The target was a DUF2511 domain-containing protein from Pseudomonas.

Target sequence: MRFCLMFPAVLALAGCGGEGGVTVSHAEYGEKWPFTVEKVELACQDGPPSALAKTEDGKLYALNGSARSKASQNGWLDGRLISKPNPELPGTTMDYSEISARAMKLCPSYAG

Starting minibinder sequence: DVENEDFIVSAKLKGKNIYVKIYDKNTKKSLDKKVPLDKDGIGYLFIADKKLFKASLEIPVALMKKKDKKYYFIDVDLGEYYFGMYIEKKQ

In silico complex, binder last:
Amino acid sequence: MRFCLMFPAVLALAGCGGEGGVTVSHAEYGEKWPFTVEKVELACQDGPPSALAKTEDGKLYALNGSARSKASQNGWLDGRLISKPNPELPGTTMDYSEISARAMKLCPSYAG
Amino acid sequence: DVENEDFIVSAKLKGKNIYVKIYDKNTKKSLDKKVPLDKDGIGYLFIADKKLFKASLEIPVALMKKKDKKYYFIDVDLGEYYFGMYIEKKQ
Repeated sequence: MRFCLMFPAVLALAGCGGEGGVTVSHAEYGEKWPFTVEKVELACQDGPPSALAKTEDGKLYALNGSARSKASQNGWLDGRLISKPNPELPGTTMDYSEISARAMKLCPSYAG
Repeated sequence: DVENEDFIVSAKLKGKNIYVKIYDKNTKKSLDKKVPLDKDGIGYLFIADKKLFKASLEIPVALMKKKDKKYYFIDVDLGEYYFGMYIEKKQ
């Protein structure tokens, strides 16, 4: 159950065009880098747009509210698990809303 | 408007901005925010301030197509609550 059919749906969004996702990294963002890992590959699943970050070990993390609402069903982890704490508001994480919006450009329905 | 037991959230498009209102049913207060859109149909807003609402507010926005029409998808994320909305971009 955990491999076959659910995996192709996610990969079809990321791989159907022959291009991988967009990689973003600590080097690109500097001090504004919000994650505890050094880089992630962005992805998006339509219906509704779900922004995702893929770590080097192949796990997918939900970045936006839509993705988090579907995370259990899709085997995605919460993006807050790989996020640095926000020093201005203890108990929250650093801002990754720009990265979420950037990932939404990868959805097939993106029209910009 | 979209709503749950604690919040009412609405959005409108005016010019190149999305205006979002978040009404907290328990405190009877609202937060009004403007999310500017760039030329690629992308916008985002982040606020971390315990005095306003929940601990943080994130609003990523992207222009999406459905059939022959274009809509801004607006993801209003309040941590444990989220509200997804579509607003048509009229030609």

Every structure described here, and every gain, loss or lack of change in binding, was computed rather than measured.

## Mutant 1

With F46R + Y86V, predicted affinity for the target fell. The binder's Phe46, on strand 4, had rested against the target's Asp95. Arginine kept that contact and added a hydrogen bond to the backbone of target Thr93, while Val86 gave up the tyrosine's faint contact with target Pro48 and Pro49. The new bond apparently did not make up for removing two aromatic rings, and the starting design remained the parent sequence.

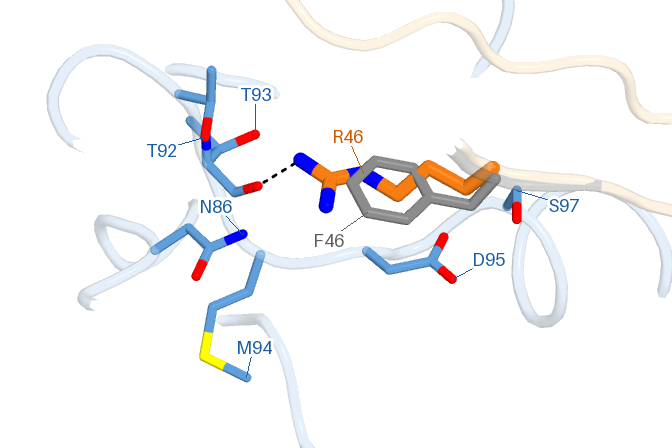
F46R near target Thr93 and Asp95, with the old side chain in gray, the new one in orange and target residues in blue. Here and below, any dashes link polar atoms that lie close in one sampled model; a bond that most other predictions lack is treated as absent in the text.

## Mutant 2

The E58Q + K90P mutant seemed, in the model, to bind more strongly than the parent sequence. On binder strand 5, Glu58 had only grazed the target's Tyr96 and Ser97, whereas glutamine settled against both. A neutral amide may have been easier to accommodate near the target's acidic Asp95 and Glu98. Binder position 90 made no lasting contact before or after, though an indirect contribution remained possible. Both edits were carried into the new parent sequence.

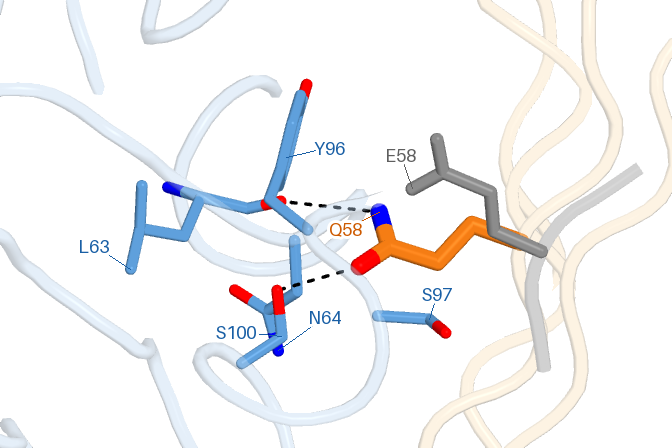
E58Q beside target Tyr96 and Ser97.

## Mutant 3

Carrying F73T + E80L, the binder was expected to attach less firmly. Its Phe73, on strand 6, had spanned the target's Pro48, Pro49, Ser66 and Met104, but the small threonine reached only Pro49. Binder position 80 merely brushed target Arg80 in either form. Uncovering a largely nonpolar patch was the likelier cost, and neither edit was kept.

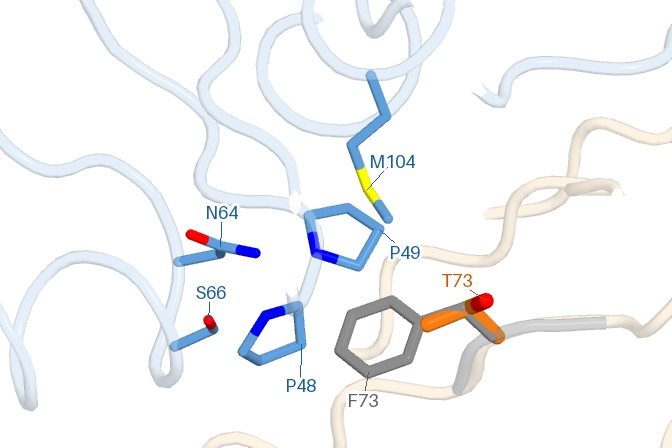
F73T among target Pro48, Pro49, Ser66 and Met104.

## Mutant 4

Evaluation of P60R + M64Y predicted much weaker binding, with no reliable placement on the target. The binder's Pro60 had sat against the helix bearing target Ser100, Ala101 and Met104, and its Met64 had nestled among target Pro49, Met104, Cys107, Ser109 and Tyr110. A long arginine or a rigid tyrosine could have crowded these sites. The pair was discarded.

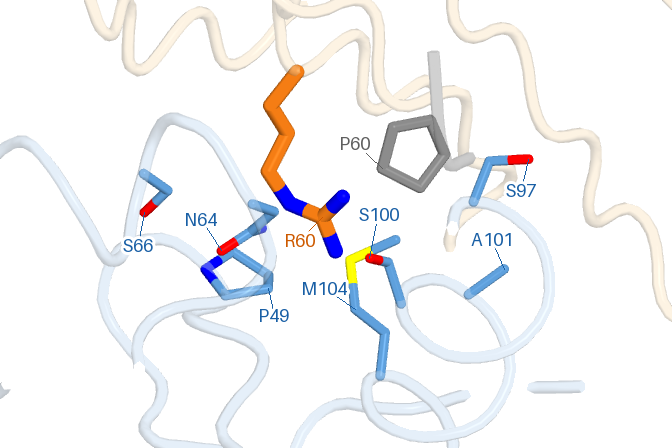
P60R laid onto the parent's pose, near target Ser100, Ala101 and Met104.

## Mutant 5

With A48V + L63Q, modelled affinity dropped sharply, and the binder's position became uncertain. Its Ala48 had touched the target's Leu89 and Thr92, while its Leu63 had lain against target Ala111 and shared a backbone hydrogen bond with it. Glutamine may have supported that pairing poorly, or valine may have fitted badly. The parent sequence stood.

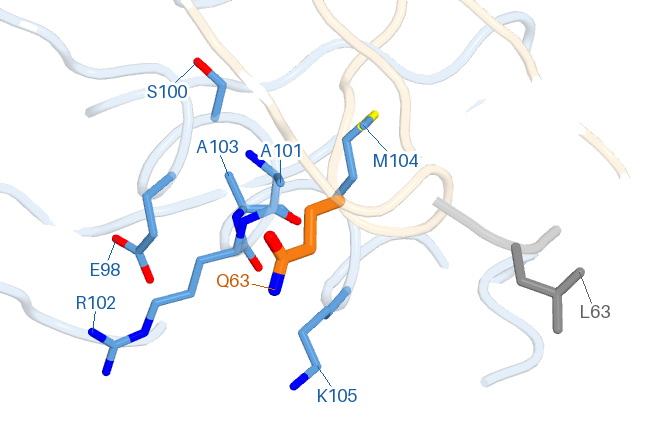
L63Q laid onto the parent's pose, near target Ala101, Met104 and Lys105.

## Mutant 6

The F46K + K50F mutant appeared in the prediction to bind less strongly than the parent sequence. Lysine lost the contacts that binder Phe46 had made with target Met94 and Asp95, and Phe50 found no partner where lysine had skimmed target Leu89 and Pro90. Although binder Gln58 gained a hydrogen bond to Asp95, a flexible positive side chain again seemed a poor replacement for the ring at 46. Both edits were dropped.

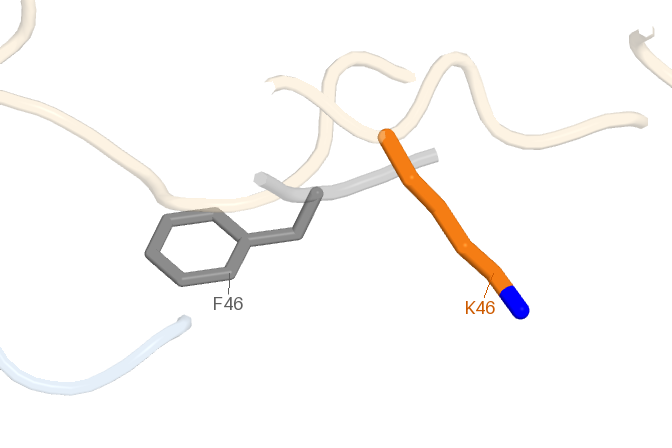
F46K, with the parent binder laid onto the mutant's pose and no target residue close enough to draw.

## Mutant 7

Bearing G43D + D75N, the binder was predicted to hold far less firmly. Its Asp75, on strand 6, had hydrogen-bonded to the target's Asn64 and to the backbone of Gly65 and Ser66, where a helix begins. Asparagine only skimmed these residues. A carboxylate suits the exposed backbone NH groups at the start of a helix, so losing the charge plausibly mattered. Binder Asp43, which lost glycine's slight contact with target Ala101, could also have hurt. Neither edit survived.

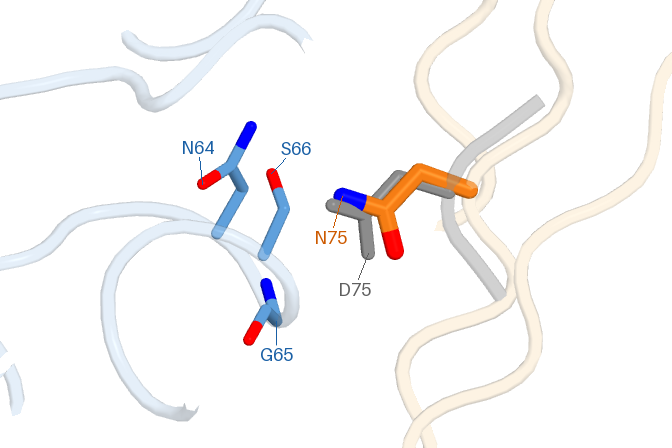
D75N next to target Asn64, Gly65 and Ser66.

## Mutant 8

When G43R + L63W was evaluated, computed binding was far weaker. The binder's Trp63 lost the backbone bond to target Ala111, and its Asp40 lost one to target Tyr110, while Arg43 made no stable contact. The bulky indole may have dislodged the target's C-terminal tail, although replacing binder Gly43 might itself have been disruptive. The parent sequence was retained.

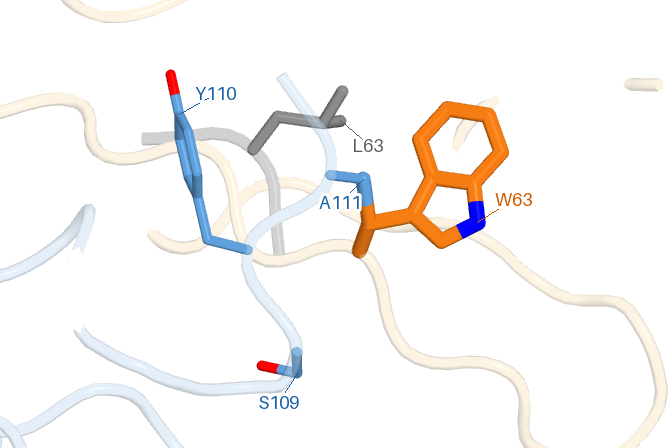
L63W near target Ser109, Tyr110 and Ala111, with the parent binder laid onto the mutant's pose.

## Mutant 9

With A48E + K50Y, predicted affinity stayed about level. Binder Glu48 surrendered most of alanine's contact with the target's Leu89 and Thr92, while Tyr50, in the adjoining binder loop, moved against those same residues. One edit may have offset the other, or this edge of the interface may have contributed little. The pair was not adopted.

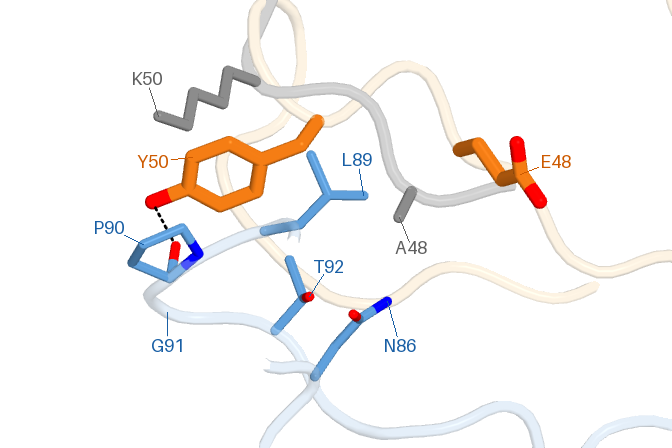
A48E + K50Y beside the target loop containing Leu89 and Thr92.

## Mutant 10

The Q58N + L63K mutant seemed likely, by prediction, to bind far less strongly than the parent sequence. The shorter Asn58 still reached target Ser97 but no longer Tyr96. Binder Lys63 preserved both the backbone bond and the contact with target Ala111. These modest changes did not explain so large a decline. The mutant was set aside.

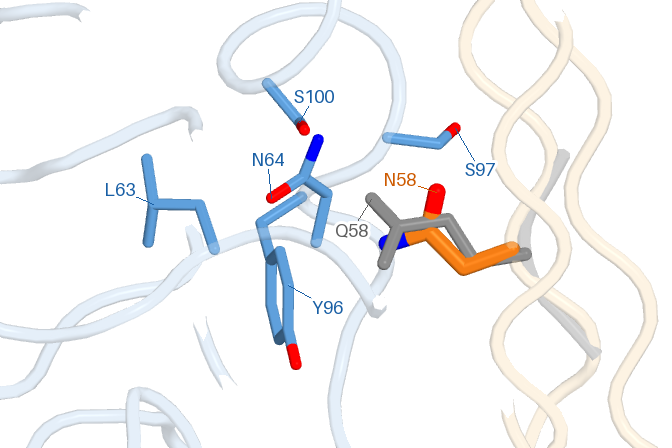
Q58N near target Tyr96 and Ser97.

## Mutant 11

Carrying K54E + D77A, the binder was expected to attach much less firmly, and no dependable bound arrangement emerged. Its Asp77 had formed a salt bridge with the target's Arg68 and a hydrogen bond to the backbone of Gly65, neither of which an alanine side chain can make. Since binder Lys54 had only grazed target Gly91, the missing aspartate was the stronger suspect. Both edits were rejected.

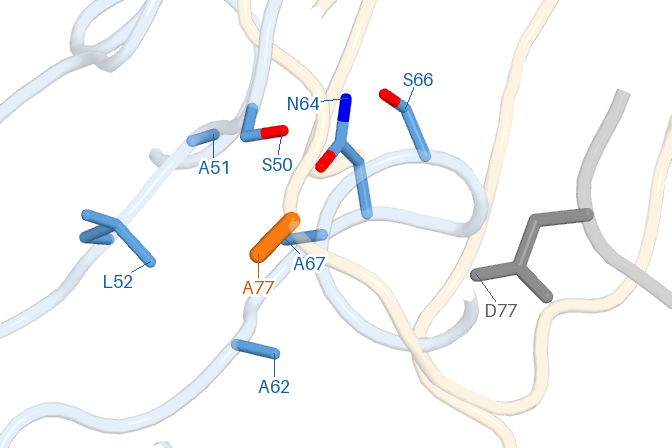
D77A laid onto the parent's pose, near target Asn64, Ser66 and Ala67.

## Mutant 12

Evaluation of L63Y + Y82E gave much weaker predicted binding and left the complex poorly defined. The binder's Tyr82, on strand 7, had covered the target's Gly65, Ser66 and Ser69. A charged glutamate was probably a poor cover for these small helical residues, but binder Leu63, the partner of target Ala111, had changed too. The parent sequence stayed.

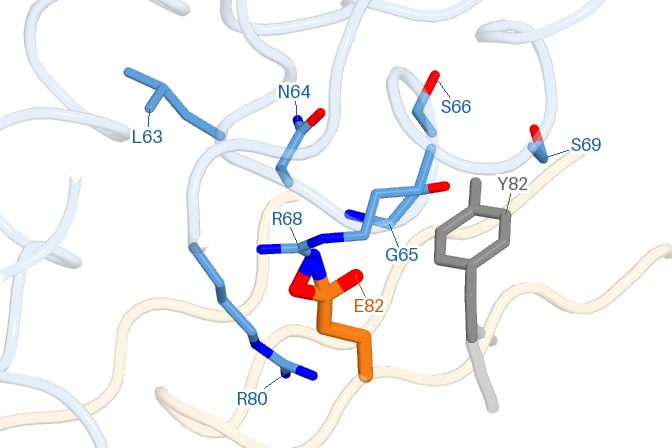
Y82E near target Gly65, Ser66, Arg68 and Ser69.

## Mutant 13

With I42V + L63Y, modelled affinity decreased. The binder's Ile42 had leaned on target Lys105 and Tyr110, and the shorter valine exchanged Tyr110 for Ala101. Binder Tyr63 kept the backbone bond to target Ala111. Tyrosine at 63 could therefore coexist with a bound arrangement, hinting that Y82E had contributed to the previous, larger loss. Neither edit was kept.

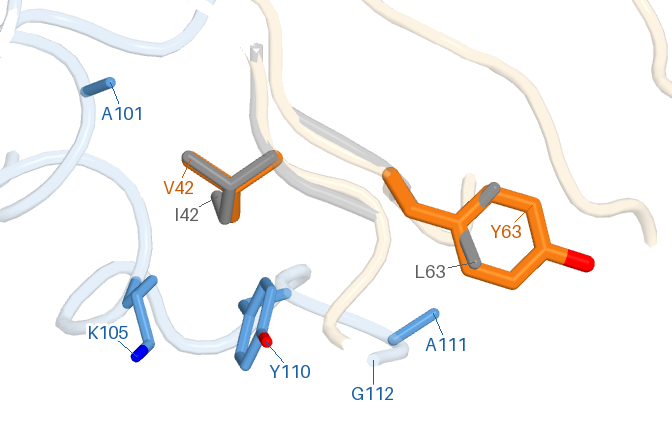
I42V + L63Y with target Ala101, Lys105, Tyr110 and Ala111.

## Mutant 14

The F46R + V61L mutant appeared in the model to bind far less strongly than the parent sequence. Here binder Arg46 had no lasting partner, and Leu61 lost valine's light touch on target Ala101 and Met104. The neighboring binder residues Pro60 and Ala62 lost contact with target Ser100 and Met104, respectively, suggesting that strand 5 had shifted along the helix. The edits were abandoned.

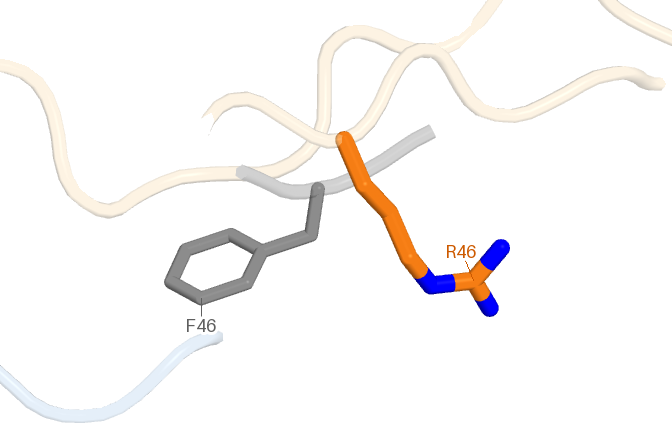
F46R, with the parent binder laid onto the mutant's pose and no target residue within drawing range.

## Mutant 15

Bearing Y44I + A55V, the binder was predicted to hold far less firmly and could not be positioned reliably. Its Tyr44 had stretched across the target's Ser97, Glu98 and Ala101, whereas its Ala55 had scarcely reached target Thr92. Isoleucine probably could not cover the helix as the broad ring had, though valine might also have strained the binder's loop. The parent sequence was unchanged.

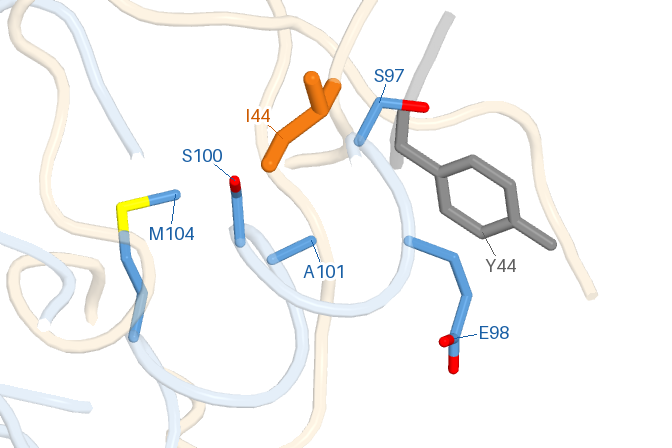
Y44I laid onto the parent's pose, beside target Ser97, Glu98 and Ala101.

## Mutant 16

When K54N + P60N was evaluated, computed binding was stronger. Binder Pro60 had simply rested on target Ser100, Ala101 and Met104. Asparagine kept the Met104 contact and hydrogen-bonded to Ser100 and to the backbone of Ser97, so a compact amide seemed well matched to this partly polar helix face. Binder Asn54 made no persistent contact, which pointed to position 60 without isolating it. Both edits entered the parent sequence.

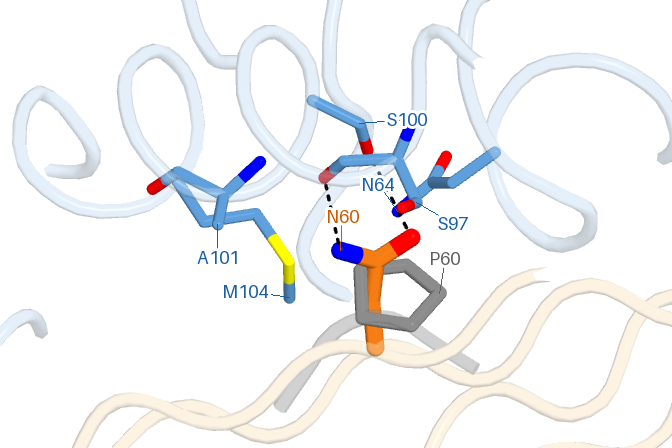
P60N against target Ser97, Ser100 and Met104.

## Mutant 17

With L45F + L52T, predicted affinity was essentially unchanged. Binder position 45 only brushed target Ser97 as either residue, and position 52 stayed clear of the target. Small contact gains and losses elsewhere apparently balanced, and the edits were not carried forward.

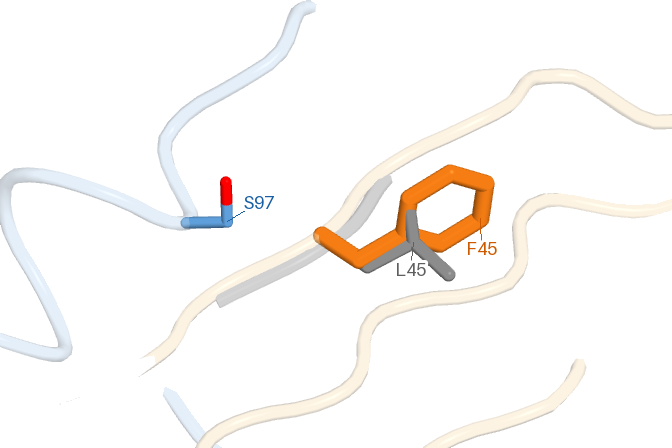
L45F near target Ser97.

## Mutant 18

The D40E + D75Y mutant seemed, computationally, to bind far less strongly than the parent sequence. Binder Glu40 preserved the salt bridge to target Lys105 and the backbone bond to Tyr110. Binder Tyr75 touched target Asn64 but lost aspartate's hydrogen bonds to Asn64, Gly65 and Ser66. As with D75N, removing the carboxylate at the helix start was the likely cause. The pair was discarded.

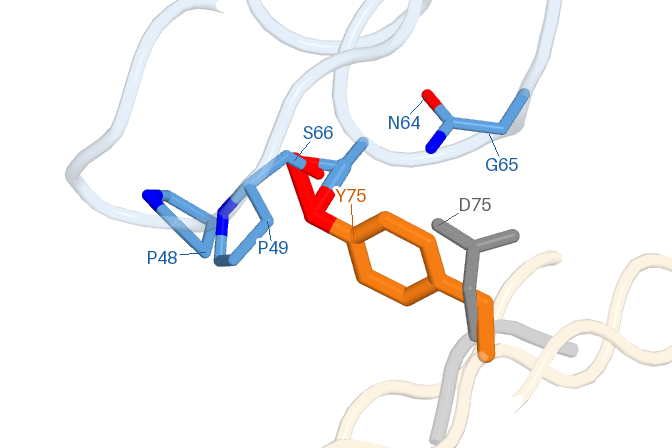
D75Y beside target Asn64, Gly65 and Ser66.

## Mutant 19

Carrying K16N + Y82I, the binder was expected to attach about as firmly as before. Its Ile82 maintained tyrosine's contacts with target Gly65 and Ser69 and added Arg68, while binder position 16 remained off the interface. Nonpolar bulk apparently sufficed at 82, even without a ring. The parent sequence was retained.

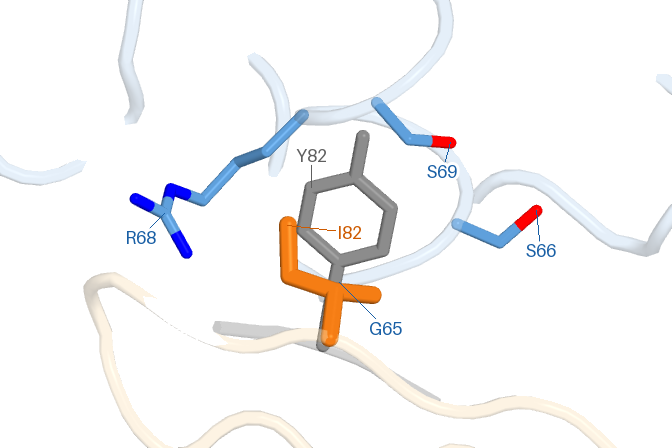
Y82I against target Gly65, Arg68 and Ser69.

## The final design

The best design carried K54N + E58Q + P60N + K90P. It was predicted to bind far more strongly than the starting design, with a confidently modelled interface.

Final sequence: DVENEDFIVSAKLKGKNIYVKIYDKNTKKSLDKKVPLDKDGIGYLFIADKKLFNASLQINVALMKKKDKKYYFIDVDLGEYYFGMYIEKPQ

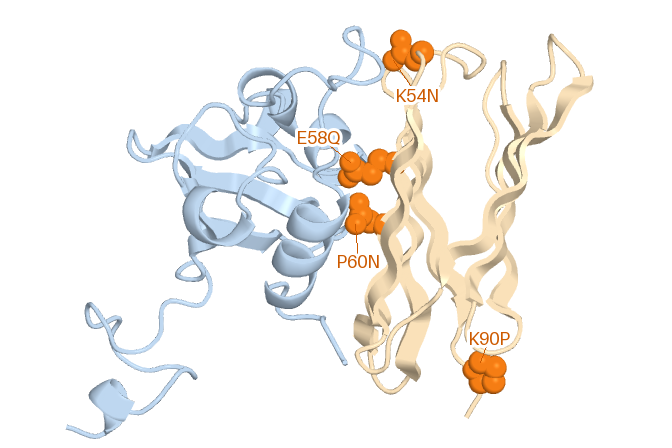
The final complex, with the target in pale blue, the binder in pale orange and side chains differing from the start as orange spheres.

## What the predictions favored

Because edits came in pairs, the preferences at single positions were inferences. Along the target helix from Ser97 to Lys105, the predictions favored neutral amides at binder positions 58 and 60, with the broad Tyr44 alongside. Binder Phe73 and Met64 supplied nonpolar cover for target Pro49 and Met104.

Acidic binder residues anchored the flanks. Asp75 met the helix start at target Gly65 and Ser66, Asp77 paired with target Arg68, and Asp40 paired with target Lys105. The target's tail was held by backbone bonds from binder Asp40, Leu63 and Lys65, with Ile42 against its Tyr110. Every mutant that replaced binder Leu63 fared worse, even when its backbone bond survived.

The predictions also favored keeping Phe46 and Gly43 in the binder, and either tyrosine or isoleucine at 82, while positions 16, 45, 48, 50 and 52 showed some latitude. They argued against removing the carboxylates at 75 and 77, shrinking the rings at 44 and 73, placing a positive charge at 46 or a negative one at 82, and crowding positions 60 and 64 with larger side chains.